# Mutating an antibody Fv against a bacterial ATP-dependent zinc protease

The target is a bacterial ATP-dependent zinc protease: MKTGRTGKRREPLVVGWREWVGLPDLGIERIKAKMDTGARTSALHVEGLQFKEVSGLTIVSFRVLPIQRRKQPQISCEARLLDRRTIKSSSGHAALRPIIRTSLKLGPEILEIELSLVSRDQMGFRLLIGRQAMHRPFLVDPTRSYQLA

The starting Fv, numbered sequentially along VH and along VL, is: VH: DVQLQESGPSLVKPSQTLSLTCSVTGDSIIIFQWSWIRKFPGNRLEYMGYVRSRDYTNYNPSLKSRISITRDTSKNQYYLDLNSVTTEDTATYYCANLIKAYWGQGTLVTVSA VL: DIVLTQSPATLSVTPGNSVSLSCRASQSVYSYLHWYQQKSHESPRLLIKAASKLMSGIPSRFSGSGSGTDFTLSINSVETEDFGMYFCQQWLTWPTTFGGGTKLEIK

Computed backbone of the complex, before any changes:
């Protein structure tokens, strides 16, 4: 069933199975993302993953290649480590992954999400958006792409 | 609980530099975008710019090279410097994180001879 | 820059009545529009994001509608705590810009 019986709210934002999104806290204005209903936790492909302690916080440093199949540009990023969790991928393989909390710009929505960092990406997308991030604010249309402005 | 608090002079003379401090408690400024926004006497709001991790900044083109936003992560503070002020820079200045919807209380700065 | 024009500039209302505040953009901002409330001597508070999404903790008497260039903030049965300034903000393009505001005051 669609979400269409809220009675007091506009319809949820409809998104395609893939979208251009932003990760503003990481300095990434535009990156292609797949809506991955097979996973709870979102995942970002990163390179050069490093950890350091600063003022009592664990800071994760890494690079993101926001354009698929290209080595440039490379965006240097920092984020606060939230946790490390065992995450099962949609293929069923489990791995221990660093988790950060960051902002996601998804069309006109800006959301706080949890994002696992993956050093290897075999899917062709740098960013996978899991069910946790998709809850409440929108519906995924699996037959359409790039529905956001 | 996150709090942002502006501090600095309430009166600045024309041609001087307006300098303000935002002190942040309850969250670290090491990451995220930390902004300055001002409200003019006629209630017009202007987004001035931000600083983020690795000291990257982005400024409103209307302020051109007059503006500088910096931070001191050891003090968990970030700063506004606005050069060569005129009476038209009289406004209430807010520090903010718009993505997280954090706002300071604002501080009125009057530019007057 | 995208210009946001709010009307009316001042709206006088008796508590209990309903009101609508308008924000018009100089070009389409799709649904990239936020609404803020600012009471006297307070900082702005985000009421509605993405044109229509009510923020947690905001009373259900507030609602937002519209897309493209024409947006409306509606308040059903205005309460005395609702008086103050209301601003819209577009964040489709840099720099983000704000409307000139609507003052909601007691009649």

All structures and binding outcomes here are computer predictions, not measurements.

Mutant 1. VH I99S together with VL L92Y appears to impair predicted binding severely. In the starting design, VH Ile99 in CDR-H3 lies against target Pro24 and Ile110, while VL Leu92 in CDR-L3 only grazes target Lys105. The mutant cannot be placed reliably, so its contacts are unknown. A small, polar serine probably covers that hydrophobic patch poorly, but the bulkier tyrosine may share the blame. Neither mutation is kept.

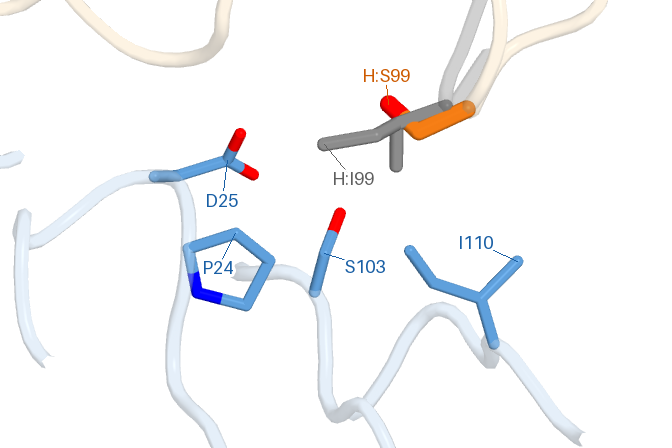
VH I99S laid onto the earlier design's pose, with the old side chain gray, the new one orange, and target Pro24, Asp25, Ser103 and Ile110 blue. In every panel, a dashed line is a polar contact in that particular model; the text counts only contacts that most of the models share.

Mutant 2. Applied to the starting design, VH K100R strongly favors modelled binding. The CDR-H3 lysine forms a salt bridge with target Glu112, whereas arginine bridges both Glu112 and Asp25, presumably because its broad guanidinium group can span the carboxylates. Elsewhere, VH Asp27 gains a salt bridge to target Arg80, and VL Tyr32 a hydrogen bond to the backbone of target Gly107. This becomes the best design so far.

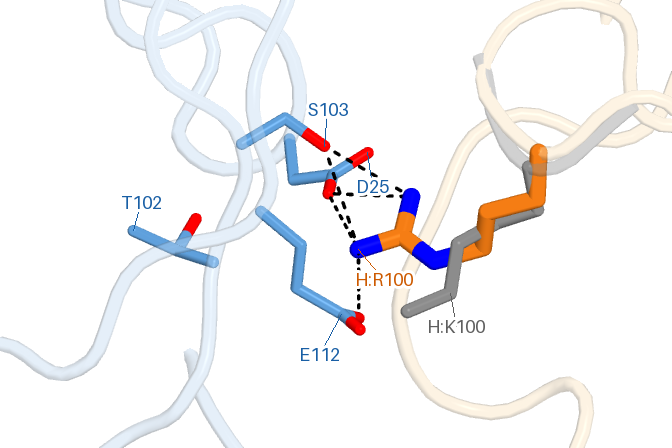
VH K100R with target Asp25, Thr102, Ser103 and Glu112.

Mutant 3. The binder is modified through VH Y56Q and VL W91Y, and its predicted affinity rises. In CDR-L3, VL Tyr91 keeps the tryptophan's packing against target Lys105 and Pro108, gives up Ile110, and adds a hydrogen bond to the Pro108 backbone. In CDR-H2, VH Gln56 just brushes target Ser76, where the tyrosine had no stable contact. The new hydrogen bond is an attractive explanation, though neither mutation is tested alone. Both are carried forward.

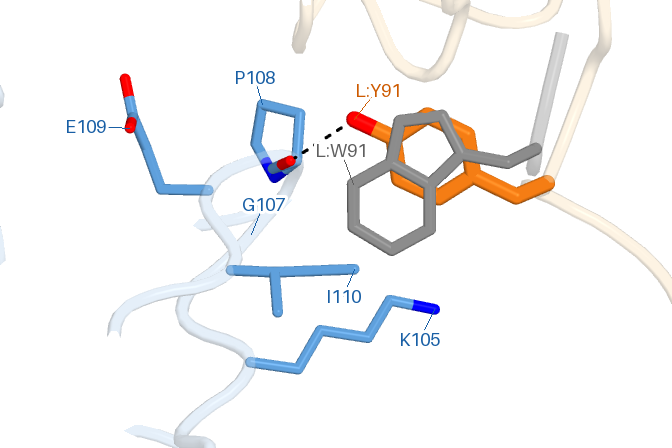
VL W91Y with target Lys105, Pro108 and Ile110.

Mutant 4. VL Y91L appears to weaken computed binding drastically. Leucine has neither the flat ring that rests on target Lys105 and Pro108 nor a hydroxyl to offer the Pro108 backbone, and no trustworthy complex emerges. Since tryptophan and tyrosine both sit well here, the site seems to want an aromatic face. VL Tyr91 stays.

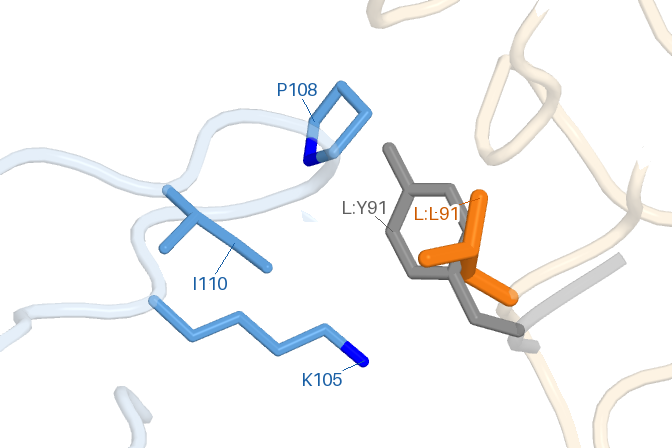
VL Y91L with target Lys105, Pro108 and Ile110.

Mutant 5. Introduced into the best design so far, VL Y32R strongly disfavors predicted binding. The CDR-L1 tyrosine lies across target Lys105, Gly107, Pro108 and Ala149, hydrogen bonding to the Ala149 backbone. Arginine still touches Gly107 and Pro108 and bonds to the Gly107 backbone, but it loses Ala149 and puts a positive charge beside Lys105. Repulsion is a likely cause, and VH Ser53 also loses its hydrogen bonds to target Glu78. The mutation is dropped.

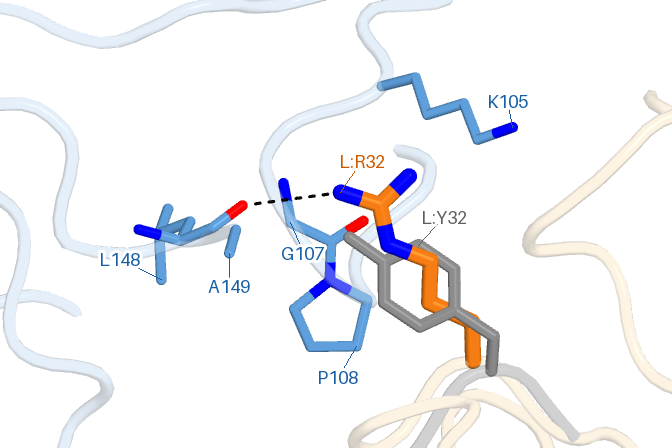
VL Y32R with target Lys105, Gly107, Pro108 and Ala149.

Mutant 6. With VL S52T, the binder's expected affinity holds about steady. The CDR-L2 serine makes a hydrogen bond through its backbone to target Arg10, while threonine has no lasting contact. That bond therefore seems to contribute little. With nothing gained, the serine is retained.

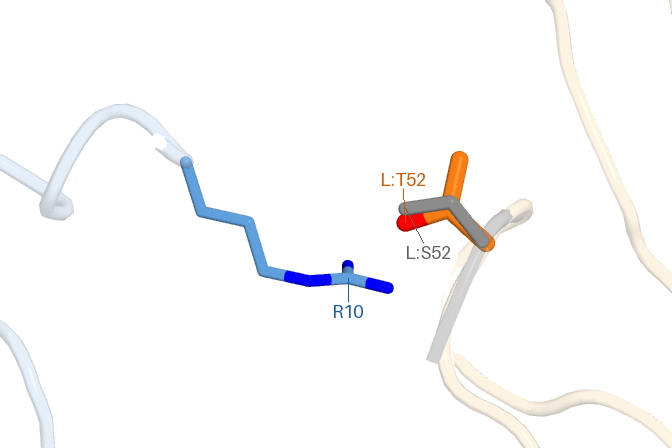
VL S52T with target Arg10.

Mutant 7. VH F32K combined with VL A50L appears to impair modelled binding badly. Beforehand, VH Phe32 in CDR-H1 rests on target Asp25, and VL Ala50 in CDR-L2 on target Pro108. Afterwards, the Fv has no dependable placement. Leucine may be too large for the space beside the proline, or lysine may replace the ring poorly despite the nearby acid. The two effects cannot be separated, and both mutations are discarded.

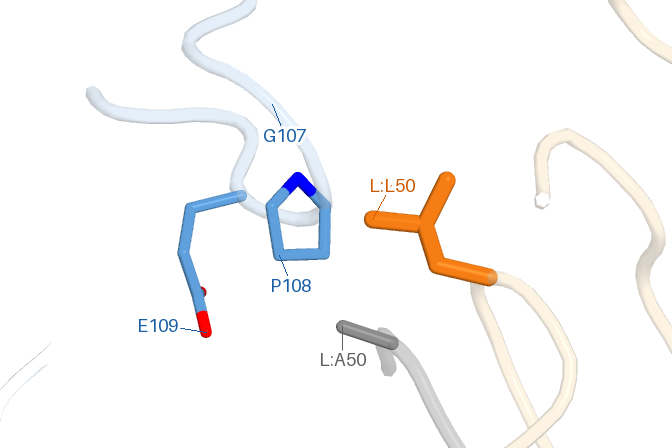
VL A50L with target Gly107, Pro108 and Glu109.

Mutant 8. Applied to the best design so far, VH I99V and VL Y91R heavily disfavor computed binding. The binding mode becomes too uncertain to read. Valine shortens the VH side chain that meets target Pro24, while arginine replaces the VL ring on target Lys105 and Pro108 with a charge that could repel the lysine. Given Y91L, I suspect the lost ring, but that does not clear the valine. Neither is kept.

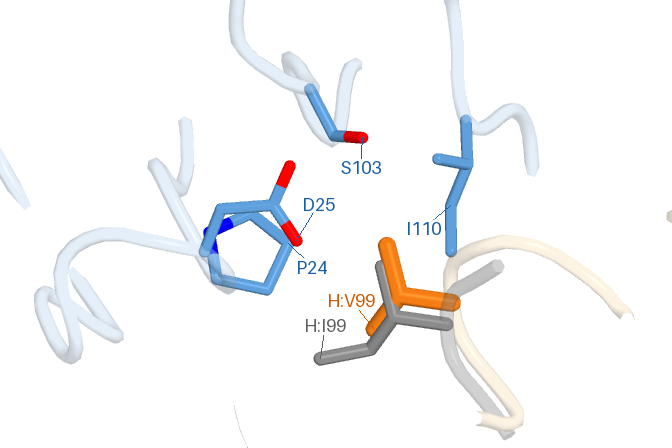
VH I99V with target Pro24, Asp25, Ser103 and Ile110.

Mutant 9. The binder is altered through VH R100Y, and its predicted affinity falls sharply. Tyrosine packs against target Asp25 and hydrogen bonds to it, but the arginine's salt bridges to Asp25 and Glu112 are gone, and the Fv shifts on the target. A neutral hydrogen bond donor seems a poor substitute for a positive charge at this acidic site. VH Arg100 remains.

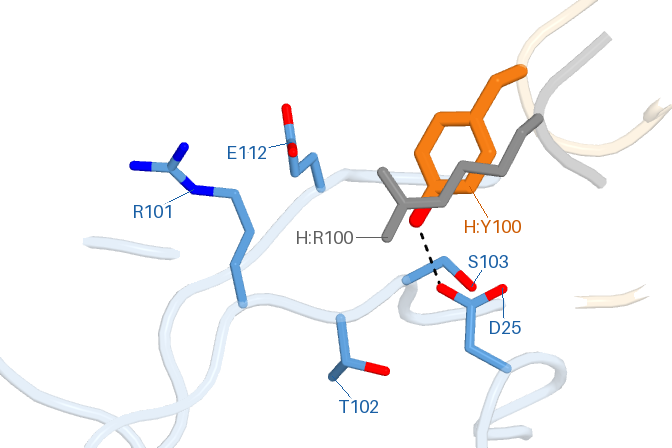
VH R100Y with target Asp25, Arg101 and Glu112.

Mutant 10. VH I31P with VL Y32V appears to have essentially no effect on predicted binding. In CDR-H1, proline keeps the isoleucine's contact with target Ala79 but not Glu78. VL Val32 retains only target Pro108 from the tyrosine's broad footprint. New packing of VH Ile30 on target Ile59 and VH Arg54 on target Glu78 may compensate. The ring at VL 32 thus looks dispensable in this pairing, which supports charge as the trouble with Y32R. The pair is not adopted.

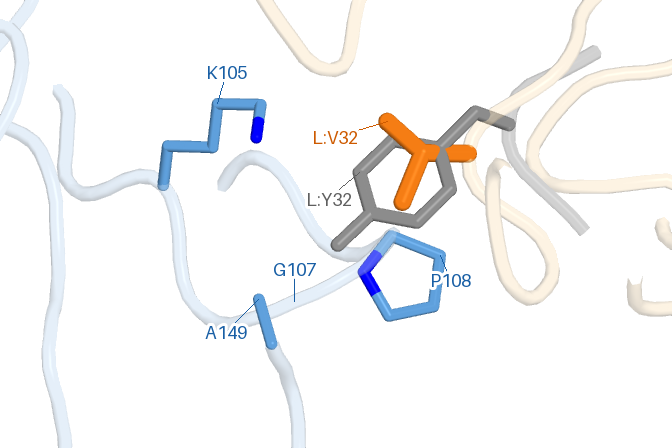
VL Y32V with target Lys105, Gly107, Pro108 and Ala149.

Mutant 11. Made in the best design so far, VL S31Y and VL Y32L strongly disfavor modelled binding. Both original residues touch target Pro108, and the mutant yields no credible complex. Because valine is tolerated at VL 32 in the previous pair, crowding by a tyrosine at VL 31 is plausible, although leucine's different shape could also matter. Both are set aside.

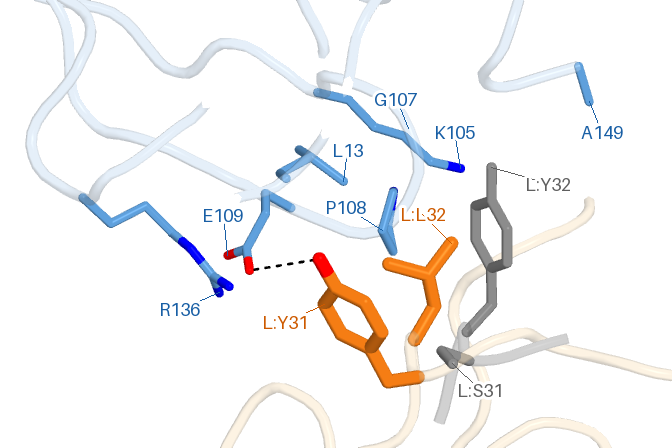
VL S31Y and Y32L with target Lys105, Pro108, Glu109, Arg136 and Ala149.

Mutant 12. The binder takes on VH S28L and VH R52V, and its computed affinity rises. In CDR-H1, leucine settles against target Leu57, which serine hardly reached. In CDR-H2, valine gives up the arginine's hydrogen bonds to the backbone of target Leu26 and Ser76, but keeps Gly27 and adds packing on Asp25. VH Tyr50 also gains a hydrogen bond to target Glu29. Better nonpolar packing at either site could account for the gain, and both mutations go forward.

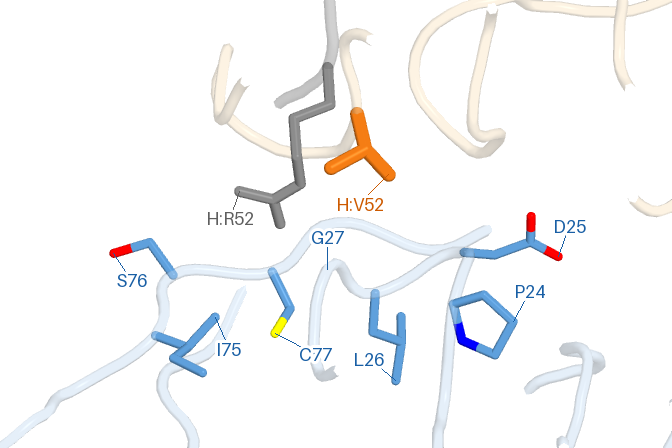
VH R52V with target Asp25, Leu26, Gly27 and Ser76.

Mutant 13. VH V52A appears to reduce predicted binding greatly. Alanine no longer holds the valine's contacts with target Asp25 and Gly27, and VH Tyr50 and Asn58 both lose hydrogen bonds to target Glu29. Extra packing in CDR-H1 does not make up for it. Arginine and valine both reach the target from here, so the position probably needs enough bulk to do so. VH Val52 is retained.

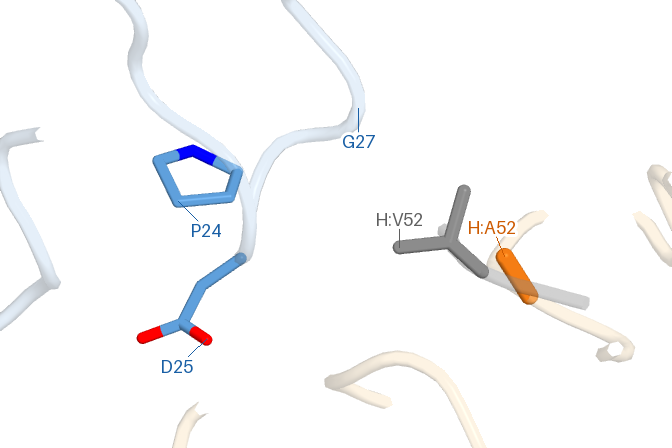
VH V52A with target Pro24, Asp25 and Gly27.

Mutant 14. Applied to the best design so far, VH D55G and VL S31G disfavor computed binding. VH 55, in CDR-H2, has no persistent target contact as either residue. VL Gly31 only skims target Pro108, where serine was well seated, though the VL Tyr91 backbone gains a hydrogen bond to target Lys105. These contacts explain the decline only partly, and the glycines may also loosen their loops. Neither is carried forward.

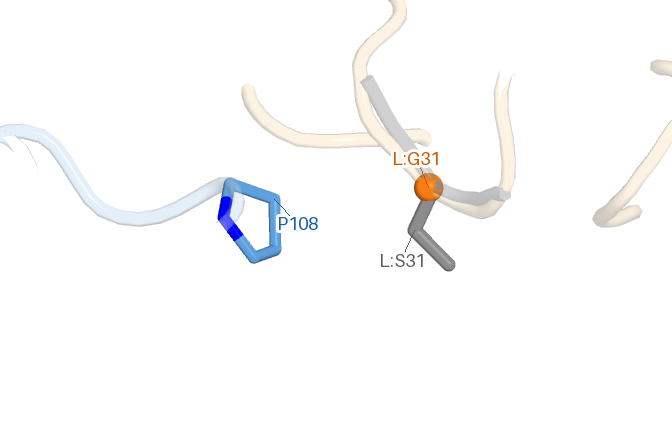
VL S31G with target Pro108.

Mutant 15. The binder is changed through VH I31V, and its predicted affinity stays about level. Valine lies against target Ala79 and Arg80 just as isoleucine does, so the extra methyl group seems to add little. The isoleucine stays.

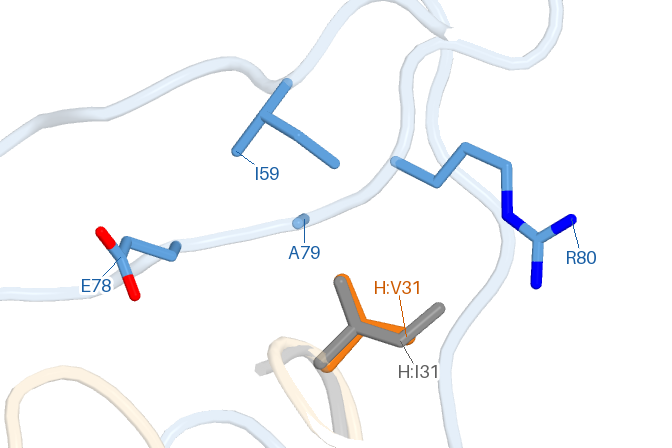
VH I31V with target Ile59, Glu78, Ala79 and Arg80.

The best design overall is mutant 12, which carries VH S28L, R52V, Y56Q and K100R with VL W91Y. Its interface is modelled with confidence, and it is predicted to bind far better than the starting Fv.

Its sequence is: VH: DVQLQESGPSLVKPSQTLSLTCSVTGDLIIIFQWSWIRKFPGNRLEYMGYVVSRDQTNYNPSLKSRISITRDTSKNQYYLDLNSVTTEDTATYYCANLIRAYWGQGTLVTVSA VL: DIVLTQSPATLSVTPGNSVSLSCRASQSVYSYLHWYQQKSHESPRLLIKAASKLMSGIPSRFSGSGSGTDFTLSINSVETEDFGMYFCQQYLTWPTTFGGGTKLEIK

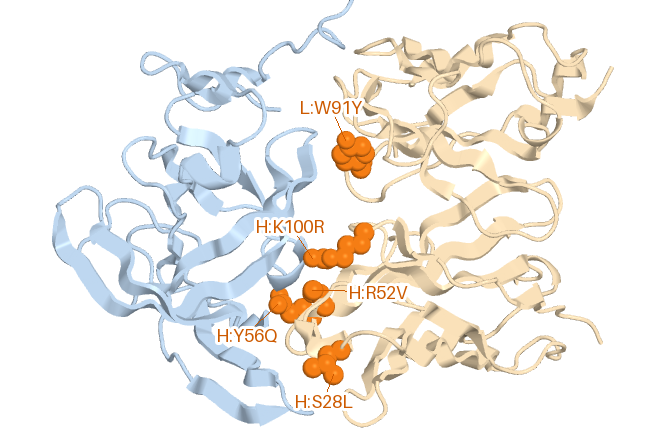
The whole final complex, with the target pale blue, the binder pale orange, and side chains that differ from the start as orange spheres.

The predictions most clearly favor three features, each tested by single mutations. VH 100 wants a positive charge facing target Asp25 and Glu112, with arginine far ahead of lysine or tyrosine, although only the Asp25 salt bridge persists in the final model. VL 91 wants an aromatic ring on target Lys105 and Pro108, and tyrosine can also bond to the backbone there. VH 52 wants enough side chain to reach the target around Gly27, which valine supplies and alanine does not.

Around these, the favored design sets hydrophobic side chains on nonpolar patches, with VH Leu28 on target Leu57 and VH Ile99 on target Pro24, though the evidence for both comes from paired mutations. Polar contacts complete the surface, including VH Tyr50 and Asn58 with target Glu29, and VH Asp27 with target Arg80. VH 31 and VL 52 tolerate conservative changes.

The predictions argue against a positive charge at VL 32 beside target Lys105, against losing the charge at VH 100 or the ring at VL 91, and against trimming VH 52 to alanine. More tentatively, they favor keeping the small serine and alanine at VL 31 and VL 50, where bulky replacements may crowd target Pro108.